Designing a minibinder against an Amycolatopsis tautomerase

Our target is a tautomerase enzyme from Amycolatopsis, possibly a single domain of it, and our binder is a miniprotein of 66 residues.

The target sequence: MCTLEVELIQALTDAIGDVYGEQFSRLAGVDLIGIPRRRRGTGGVAGNDEVLVTLNLREGAYRVPDAQARLITAITDRVVGALGEDVRDRVVVTLTATPGGYIGTGGKVA

The starting binder: DETLVAAISNLRGDDVDAAISLLRYVADTPEGRRRAARLARELARSMPPRAQRRFRAHPLYRSVTS

Structure prediction before any mutation:
């Protein structure tokens, strides 16, 4: 069975692979969060209809040349592929970095 | 009436797993092979000392930096 959630998880994982290759993309986790429009504000006004994608990577990944621009483009293209061209101008991508040693798994620094 | 927020993060593996995955991909391209040693050293510097030692000991790191 192929649902929109399954398609979106795969599309976002593929976007990471477009920049860094399939092996790296296997390290990516994707969470999908549905938020009622009335609970999303912009400039103090409720009703934000943007698709927001936040990406956090270990900081070393951003040392790959042009990674930031390539990530923004790849994520946007894959989201549009799954949701339709009409969302393109409403896709917002933010990129953040986590310093080495700042990720833990099972209570241990990973 | 719902909108989408998606969060992507680099959750699996550790600093060394992520760095090896990245280095392997870059080293397999013609442009990347020319830059692999510099990238490897930069990736190592982005890690805490214990992870850095493990990464520098990895066969791929040694191959691209030799």
């Amino acid at each position: 069975m192929c649902t929109l959630e399954v398609e979106l998880i795969q599309a976002l994982t593929d976007a990471i692979g477009d920049v860094y290759g399939e092996q790296f993309s296997r390290l990516a986790g994707v969470d999908l969060i549905g938020i009622p429009r009335r609970r999303r504000g912009t400039g103090g006004v409720a009703g934000n209809d943007e698709v927001l994608v936040t990406l956090n990577l270990r900081e070393g990944a951003y040392r790959v040349p042009d990674a930031q621009a390539r990530l923004i483009t790849a994520i946007t293209d894959r989201v549009v592929g799954a949701l339709g061209e009409d969302v393109r101008d409403r896709v917002v991508v933010t990129l953040t970095a986590t310093p080495g040693g700042y990720i833990g798994t099972g209570g241990k620094v990973a | 009436d719902e909108t989408l927020v998606a969060a992507i993060s680099n959750l699996r593996g550790d600093d060394v797993d992520a760095a090896i995955s990245l280095l392997r991909y870059v080293a397999d391209t013609p442009e990347g092979r020319r830059r692999a040693a510099r990238l490897a050293r930069e990736l190592a510097r982005s890690m805490p000392p214990r992870a850095q030692r493990r990464f520098r000991a990895h066969p791929l790191y040694r191959s691209v930096t030799s």

The site has two parts. The binder's opening strand lies between two target strands, pairing with Gly29 to Ile35 on one side and Leu52 to Asn56 on the other. Its helices then cover a surface that includes target Tyr20, Phe24 and Arg58 to Arg63.

Every structure here is computed, and every gain, loss or tie is an estimate from calculation, with nothing measured. Mutations are always in the binder, and we compare each mutant with the parent sequence, meaning the best design up to that point.

1. We begin with p.Ser21Phe, in the first helix, where serine rests against target Gln23 and Phe24. The mutant ranks higher and becomes the parent sequence. Phenylalanine keeps both neighbors and also reaches target Leu27, while binder Val26 picks up target Val64. A larger, nonpolar side chain probably covers this greasy patch better.

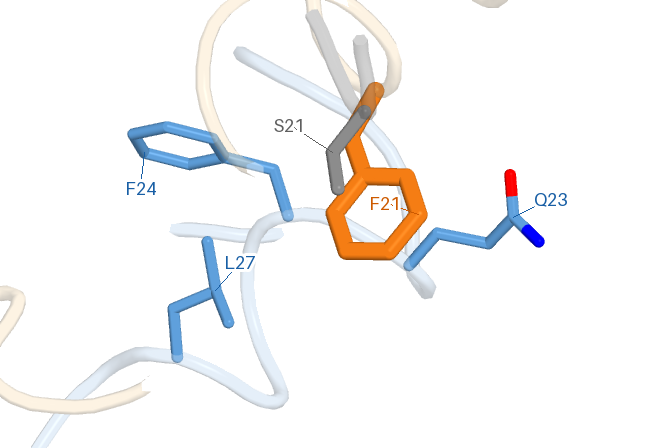
The p.Ser21Phe mutation beside target Gln23, Phe24 and Leu27, with the old side chain gray, the new one orange and target residues blue. Dashes in these pictures mark polar contacts in a single prediction; the text follows the consensus of the predictions, so the two can differ.

2. Next is p.Ala18Phe/p.Phe21Ile/p.Leu22Tyr, all in that helix. Ala18 grazes target Phe24, Leu27 and Arg58, Phe21 holds the patch we just saw, and Leu22 meets target Tyr20, Phe24 and Ala61. Predicted binding is weaker, so the parent sequence stays. Phe18 packs more fully and Tyr22 adds target Gly60, but Ile21 retains only Phe24. That lost coverage may matter, though we cannot separate the three mutations.

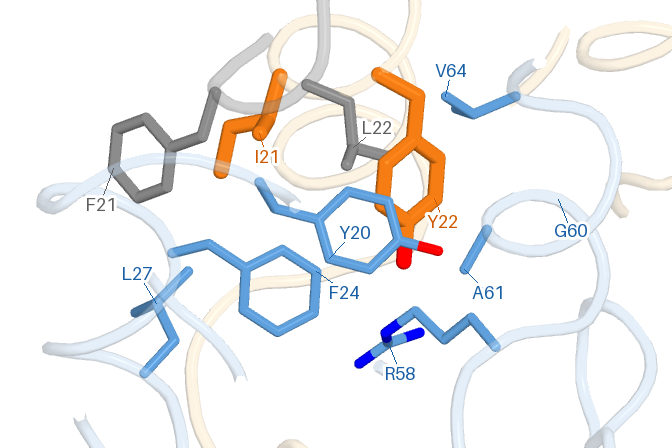
The p.Leu22Tyr and p.Phe21Ile mutations among target Tyr20, Phe24, Leu27, Gly60 and Ala61.

3. Now take p.Leu11Arg/p.Ala18Val/p.Ser46Asp. Leu11, in the loop after the strand, makes a backbone hydrogen bond to target Leu27. Ala18 is only lightly engaged, and Ser46, in the second helix, touches target Glu59 and bonds to the Gly100 backbone. The combination is predicted to be beneficial, and we keep it. Arg11 forms a salt bridge with target Asp31, Val18 settles against target Phe24 and Arg58, and Asp46 pairs with target Arg63, despite the like charge of Glu59 nearby. Complementary charges are a plausible explanation, although no mutation is tested alone.

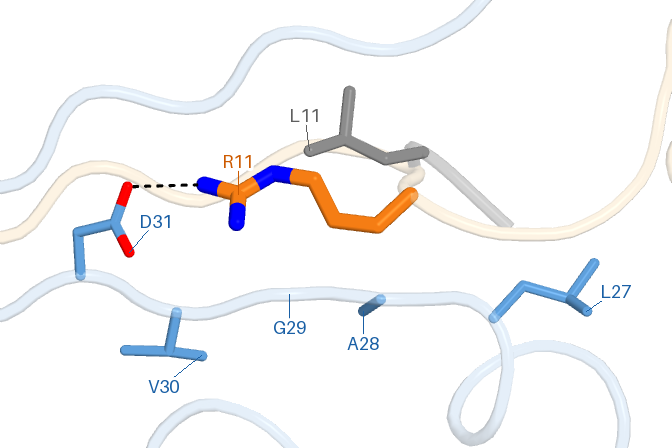
The p.Leu11Arg mutation alongside target Leu27 through Asp31.

4. In p.Ala7Val/p.Ala27Leu/p.Glu42Gln, the strand's Ala7 bonds to the backbone of target Asp31, Ala27 in the first helix has no lasting contact, and Glu42 in the second lies against target Arg63. The ranking hardly moves, and we keep the parent sequence. Each new residue behaves like the old one, which probably explains the tie.

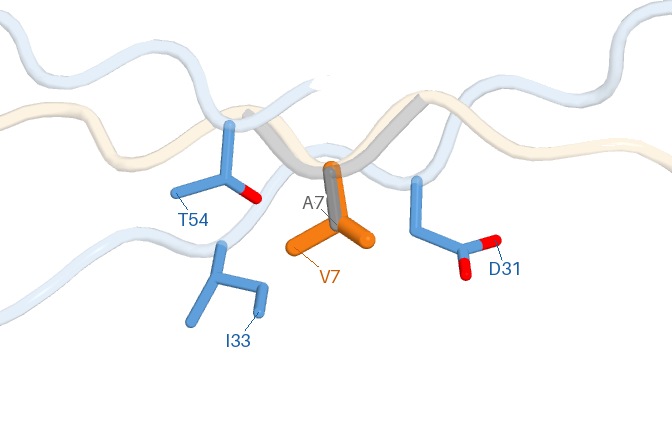
The p.Ala7Val mutation near target Asp31, Ile33 and Thr54.

5. We return to the loop with p.Arg11Met/p.Asp14Gln. Arg11 holds the salt bridge to target Asp31, and Asp14 touches target Ala110. This mutant ranks far lower and is dropped. Met11 moves over to target Asn56, Leu57, Arg58, Thr98 and Ile103, Gln14 finds no regular partner, and binder Asp15 loses its bonds to target Gly101 and Ala110. The loop appears to rearrange, perhaps because the charge pair no longer holds it.

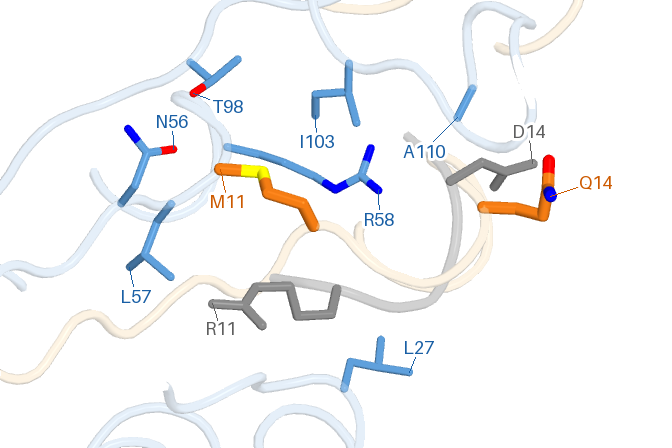
The p.Arg11Met/p.Asp14Gln mutations with target Leu27, Asn56 to Arg58, Ile103 and Ala110.

6. Consider p.Ile8Tyr/p.Val18Gln. Ile8 points from the strand into a hydrophobic pocket of target Leu12, Ile16, Val30, Val53 and Leu55, while Val18 leans on target Phe24 and Arg58. The pair is predicted to be deleterious, and we leave it behind. Yet Tyr8 extends to target Ile75, and Gln18 hydrogen bonds to Arg58. The contacts do not explain the loss; burying a bulky ring and its hydroxyl may carry a cost.

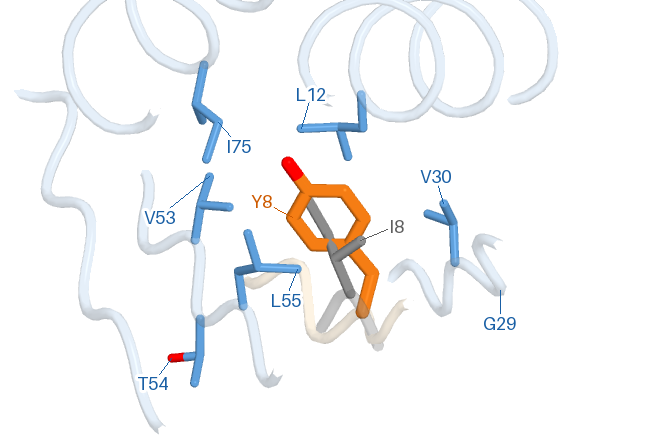
The p.Ile8Tyr mutation amid target Leu12, Val30, Val53, Leu55 and Ile75.

7. Here is p.Ala6Tyr/p.Asp15Asn. Ala6 sits against target Val53 and pairs with the backbone of Leu52 and Thr54. Asp15, in the first helix, forms a salt bridge with target Arg58 and hydrogen bonds to Gly101 and Ala110. The mutant ranks far lower and is discarded. It yields no reliable bound structure, so we have no new contacts to read. Tyrosine may be too large for alanine's place, and asparagine lacks the charge that suits Arg58.

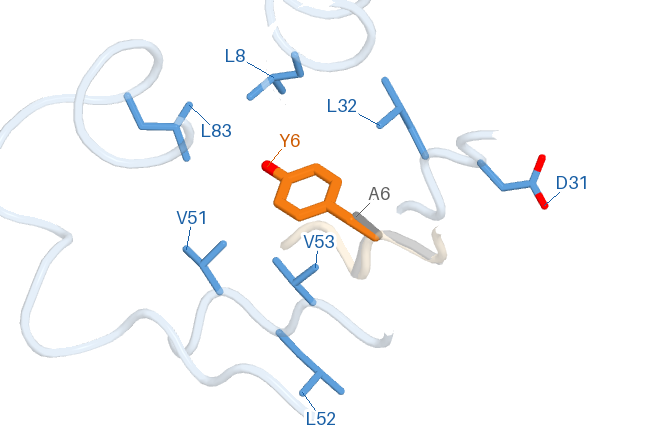
The p.Ala6Tyr mutation shown with target Leu8, Leu32 and Val51 to Val53.

8. We move along the helices with p.Tyr25Asn/p.Asp28Ala/p.Glu42Gln. Tyr25 covers target Val19, Tyr20 and Gly21, Asp28 has no persistent partner, and Glu42 touches target Arg63. Predicted binding is stronger, giving us a new parent sequence. Asn25 hydrogen bonds to the backbone of target Tyr20, Ala28 stays free, and Gln42 still meets Arg63. Since p.Glu42Gln also appears in a neutral mutant, the new hydrogen bond or the loss of Asp28 seems the likelier source.

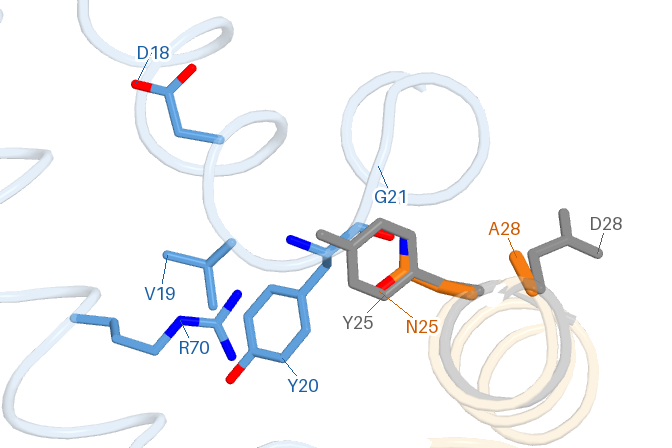
The p.Tyr25Asn and p.Asp28Ala mutations near target Val19, Tyr20, Gly21 and Arg70.

9. With p.Ala7Val/p.Ala27Leu/p.Arg35Gly, we revisit Ala7, backbone-paired to target Asp31, and the unengaged Ala27, while Arg35 in the second helix just brushes target Pro65. The set is predicted to be neutral and is not adopted. Val7 keeps the pairing, and neither Leu27 nor Gly35 holds on to the target. These side chains appear to contribute little.

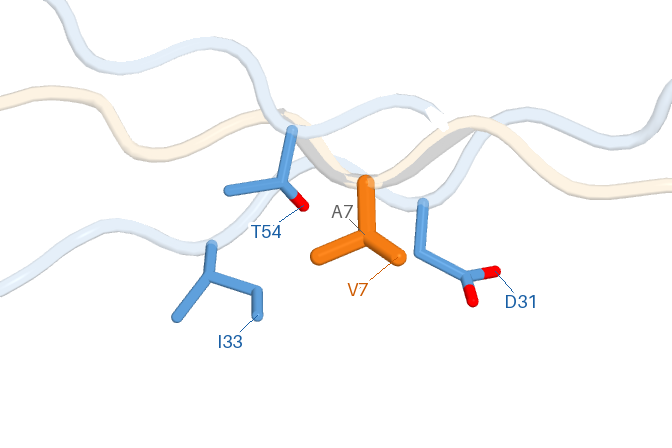
The p.Ala7Val mutation with target Asp31, Ile33 and Thr54 around it.

10. Next comes p.Asp17Glu/p.Phe21Leu, in the first helix. Asp17 makes no sustained contact, and Phe21 spans target Gln23, Phe24 and Leu27. This mutant ranks higher and takes over as the parent sequence. Leu21 spans the same residues, Glu17 just reaches target Leu27, and binder Leu22 gains target Val64. The patch apparently needs no aromatic ring. Better seating of the helix, or glutamate's greater helix propensity, might explain the gain.

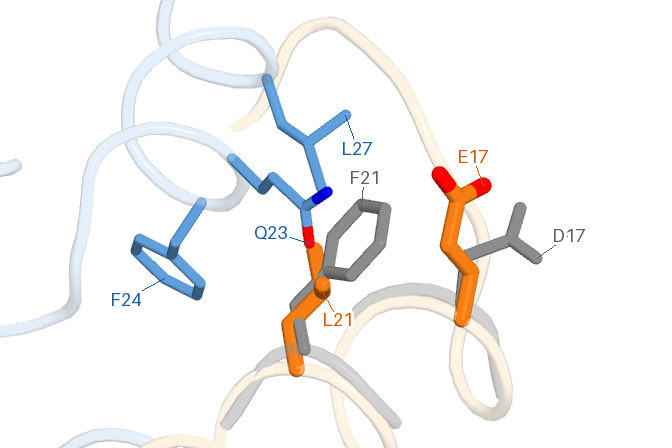
The p.Phe21Leu and p.Asp17Glu mutations facing target Gln23, Phe24 and Leu27.

11. In p.Asp15Met/p.Leu22Phe, we replace the aspartate that pairs with target Arg58 and the leucine lying against target Tyr20, Phe24, Ala61 and Val64. Predicted binding is much weaker, and the parent sequence stands. Phe22 keeps its neighbors and adds target Gly60, whereas Met15 merely touches target Ala110. Losing the salt bridge and hydrogen bonds is the likelier cause.

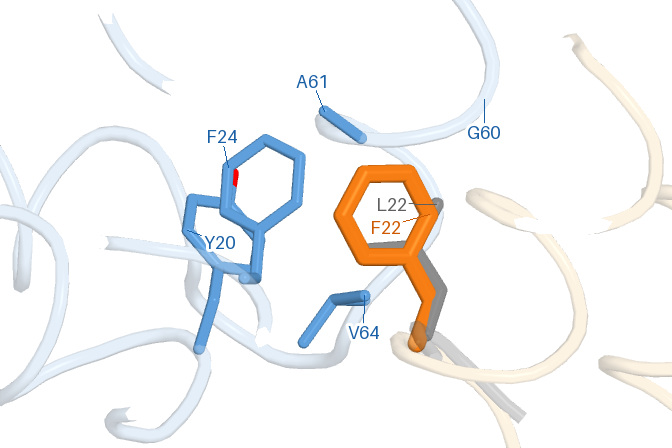
The p.Leu22Phe mutation among target Tyr20, Phe24, Gly60, Ala61 and Val64.

12. Now look at p.Arg11Ser/p.Val18Ile/p.Leu43Tyr. Arg11 runs past target Ala28 and Gly29 to Asp31, Val18 touches target Arg58, and Leu43 in the second helix rests on target Gly60. The combination is predicted to be strongly deleterious, so we set it aside. Ile18 adds target Phe24 and Tyr43 hydrogen bonds to Gly60, but Ser11 makes only glancing contacts. As with methionine, a large drop accompanies loss of the Asp31 salt bridge, which points toward arginine's importance.

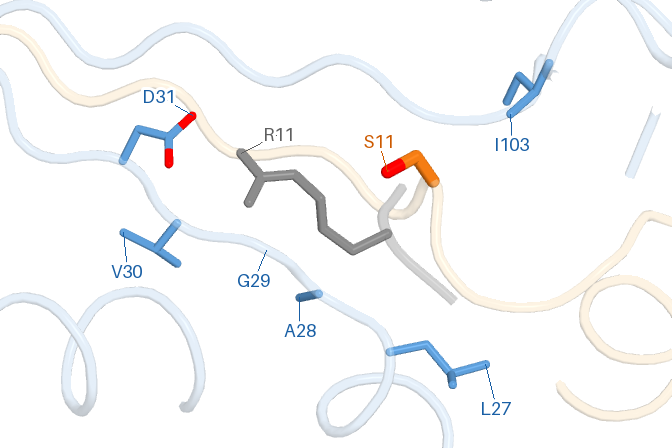
The p.Arg11Ser mutation near target Leu27 through Asp31 and Ile103.

13. Then we have p.Asp15Phe/p.Leu21Tyr. Asp15 ties together target Arg58, Gly101 and Ala110, and Leu21 covers target Gln23, Phe24 and Leu27. The mutant falls far below the parent sequence in rank and is not kept. Tyr21 preserves that coverage, while Phe15 trades its polar bonds for packing against target Gly100, Val109 and Ala110. Nonpolar bulk seems a poor substitute for the carboxylate.

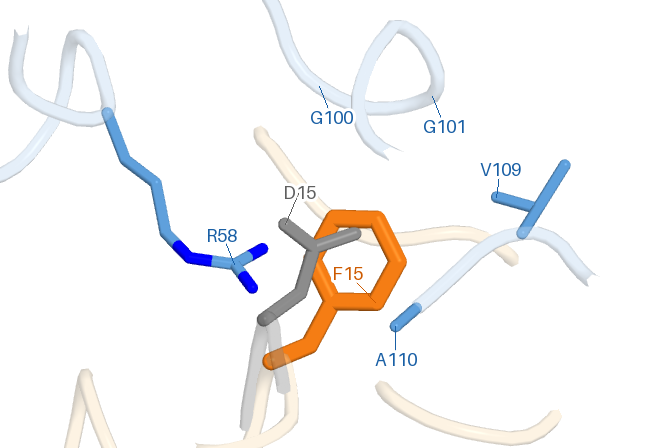
The p.Asp15Phe mutation with target Arg58, Gly100, Gly101, Val109 and Ala110.

14. In p.Val5Leu, we change a strand residue that bonds to the backbone of target Ile33 and nestles among Ile33, Ile35 and Leu52. Predicted binding is essentially unchanged, so the parent sequence remains. Leucine makes the same contacts, suggesting that either aliphatic side chain fits.

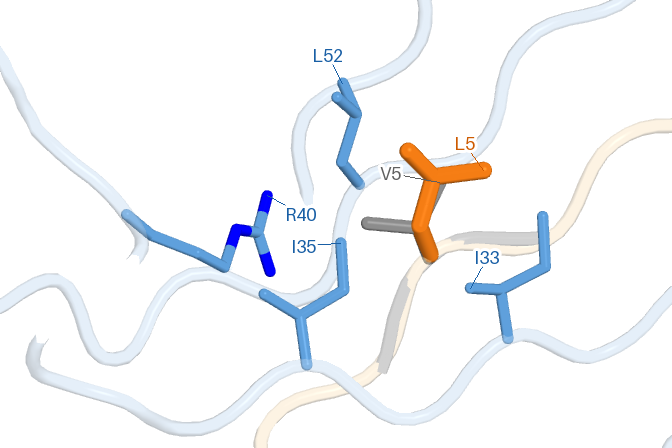
The p.Val5Leu mutation beside target Ile33, Ile35, Arg40 and Leu52.

15. Take p.Leu4Ile/p.Glu17Asn/p.Leu21Asp. In the strand, Leu4 meets target Leu32 and Val51, and its backbone bonds to Arg40 and Leu52. Glu17 skims target Leu27, and Leu21 occupies its usual patch. This mutant ranks much lower and goes no further. Ile4 loses those bonds and touches only target Leu8, Asn17 is disengaged, and Asp21 scarcely meets the patch. Both a loosened strand and a charge facing nonpolar surface could contribute.

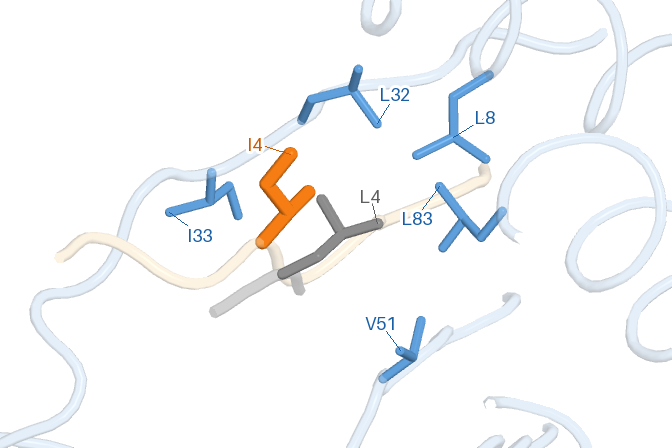
The p.Leu4Ile mutation among target Leu8, Leu32, Ile33, Val51 and Leu83.

16. With p.Val26Ala, we shorten a side chain in the first helix that touches target Val64. The mutation is predicted to be strongly deleterious, and we keep valine. Ala26 no longer holds the target, and contacts shift along the helix and even in the strand. Because this mutation stands alone, the loss belongs to position 26. Valine probably helps seat the helix through its hydrophobic contact.

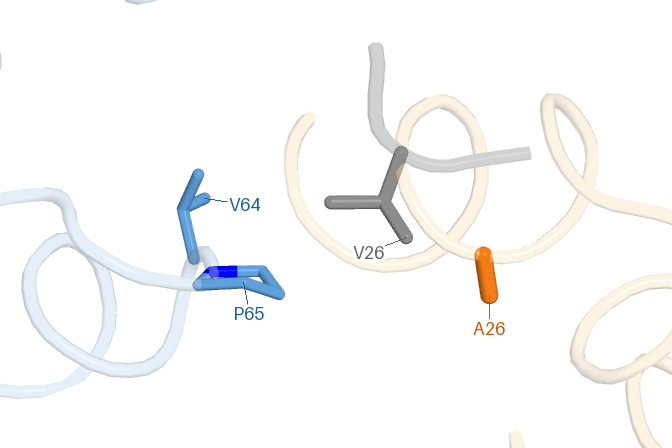
The p.Val26Ala mutation next to target Val64 and Pro65.

17. Consider p.Leu4Tyr/p.Ala6Lys/p.Leu22Met. Leu4 and Ala6 face target Leu32, Val51 and Val53 and pair with the Leu52 strand, while Leu22 lies between target Tyr20 and Val64. Predicted binding is far weaker, and the parent sequence is retained. Met22 keeps its neighbors, but the strand slips by one residue: Tyr4 takes over Val5's packing partners, Lys6 bonds to target Asp31, and binder Val5 and Ala7 now pair with target Leu52 and Thr54. The slip probably turns the bulky and charged side chains away from places that cannot hold them.

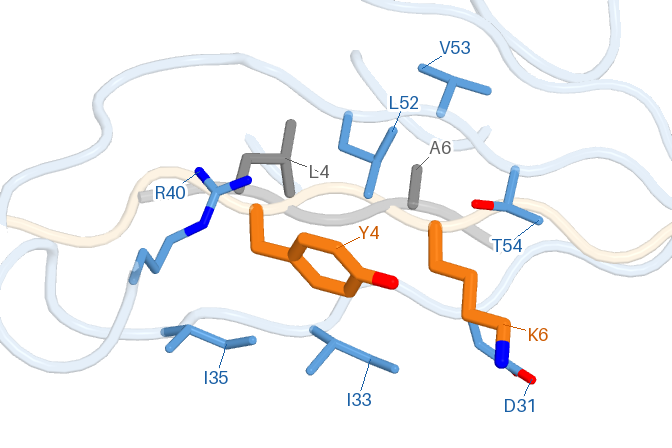
The p.Leu4Tyr and p.Ala6Lys mutations with target Asp31, Ile33, Ile35 and Leu52 to Thr54.

The best design overall is mutant 10, which ranks far higher than the start. It carries p.Leu11Arg/p.Asp17Glu/p.Ala18Val/p.Ser21Leu/p.Tyr25Asn/p.Asp28Ala/p.Glu42Gln/p.Ser46Asp, and its interface is predicted with confidence.

Its sequence: DETLVAAISNRRGDDVEVAILLLRNVAATPEGRRRAARLARQLARDMPPRAQRRFRAHPLYRSVTS

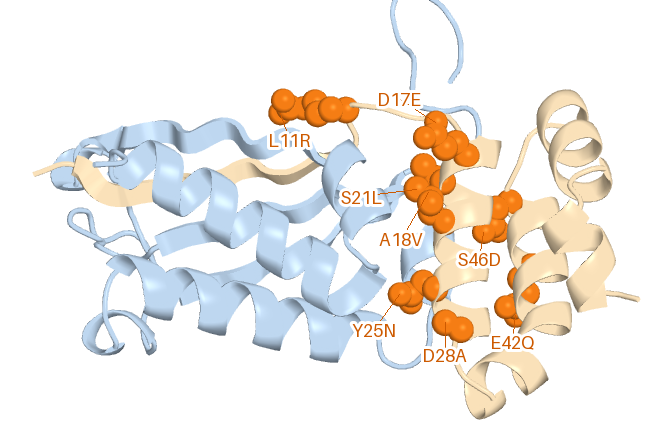
The whole final complex, with the target pale blue, the binder pale orange and side chains that differ from the start as orange spheres.

So what does this target want? The predictions favor a strand paired along both edges, with binder Leu4, a small Ala6 and Ile8 facing the target's hydrophobic interior, and valine or leucine at position 5. They favor binder Arg11 opposite target Asp31 and binder Asp15 opposite target Arg58, with Asp46 near target Arg63 as a less certain addition. On the first helix, they favor leucine or phenylalanine at 21, leucine at 22 and valine at 26, covering target Tyr20, Phe24, Leu27 and Val64, with Asn25 bonding to the Tyr20 backbone. Binder positions 7, 27 and 35 appear tolerant.

The predictions argue against bulky or charged side chains on the strand's inward face, removing the charge at 11 or 15, placing an acid at 21, and trimming Val26. Only the last of these warnings rests on a mutation tested alone.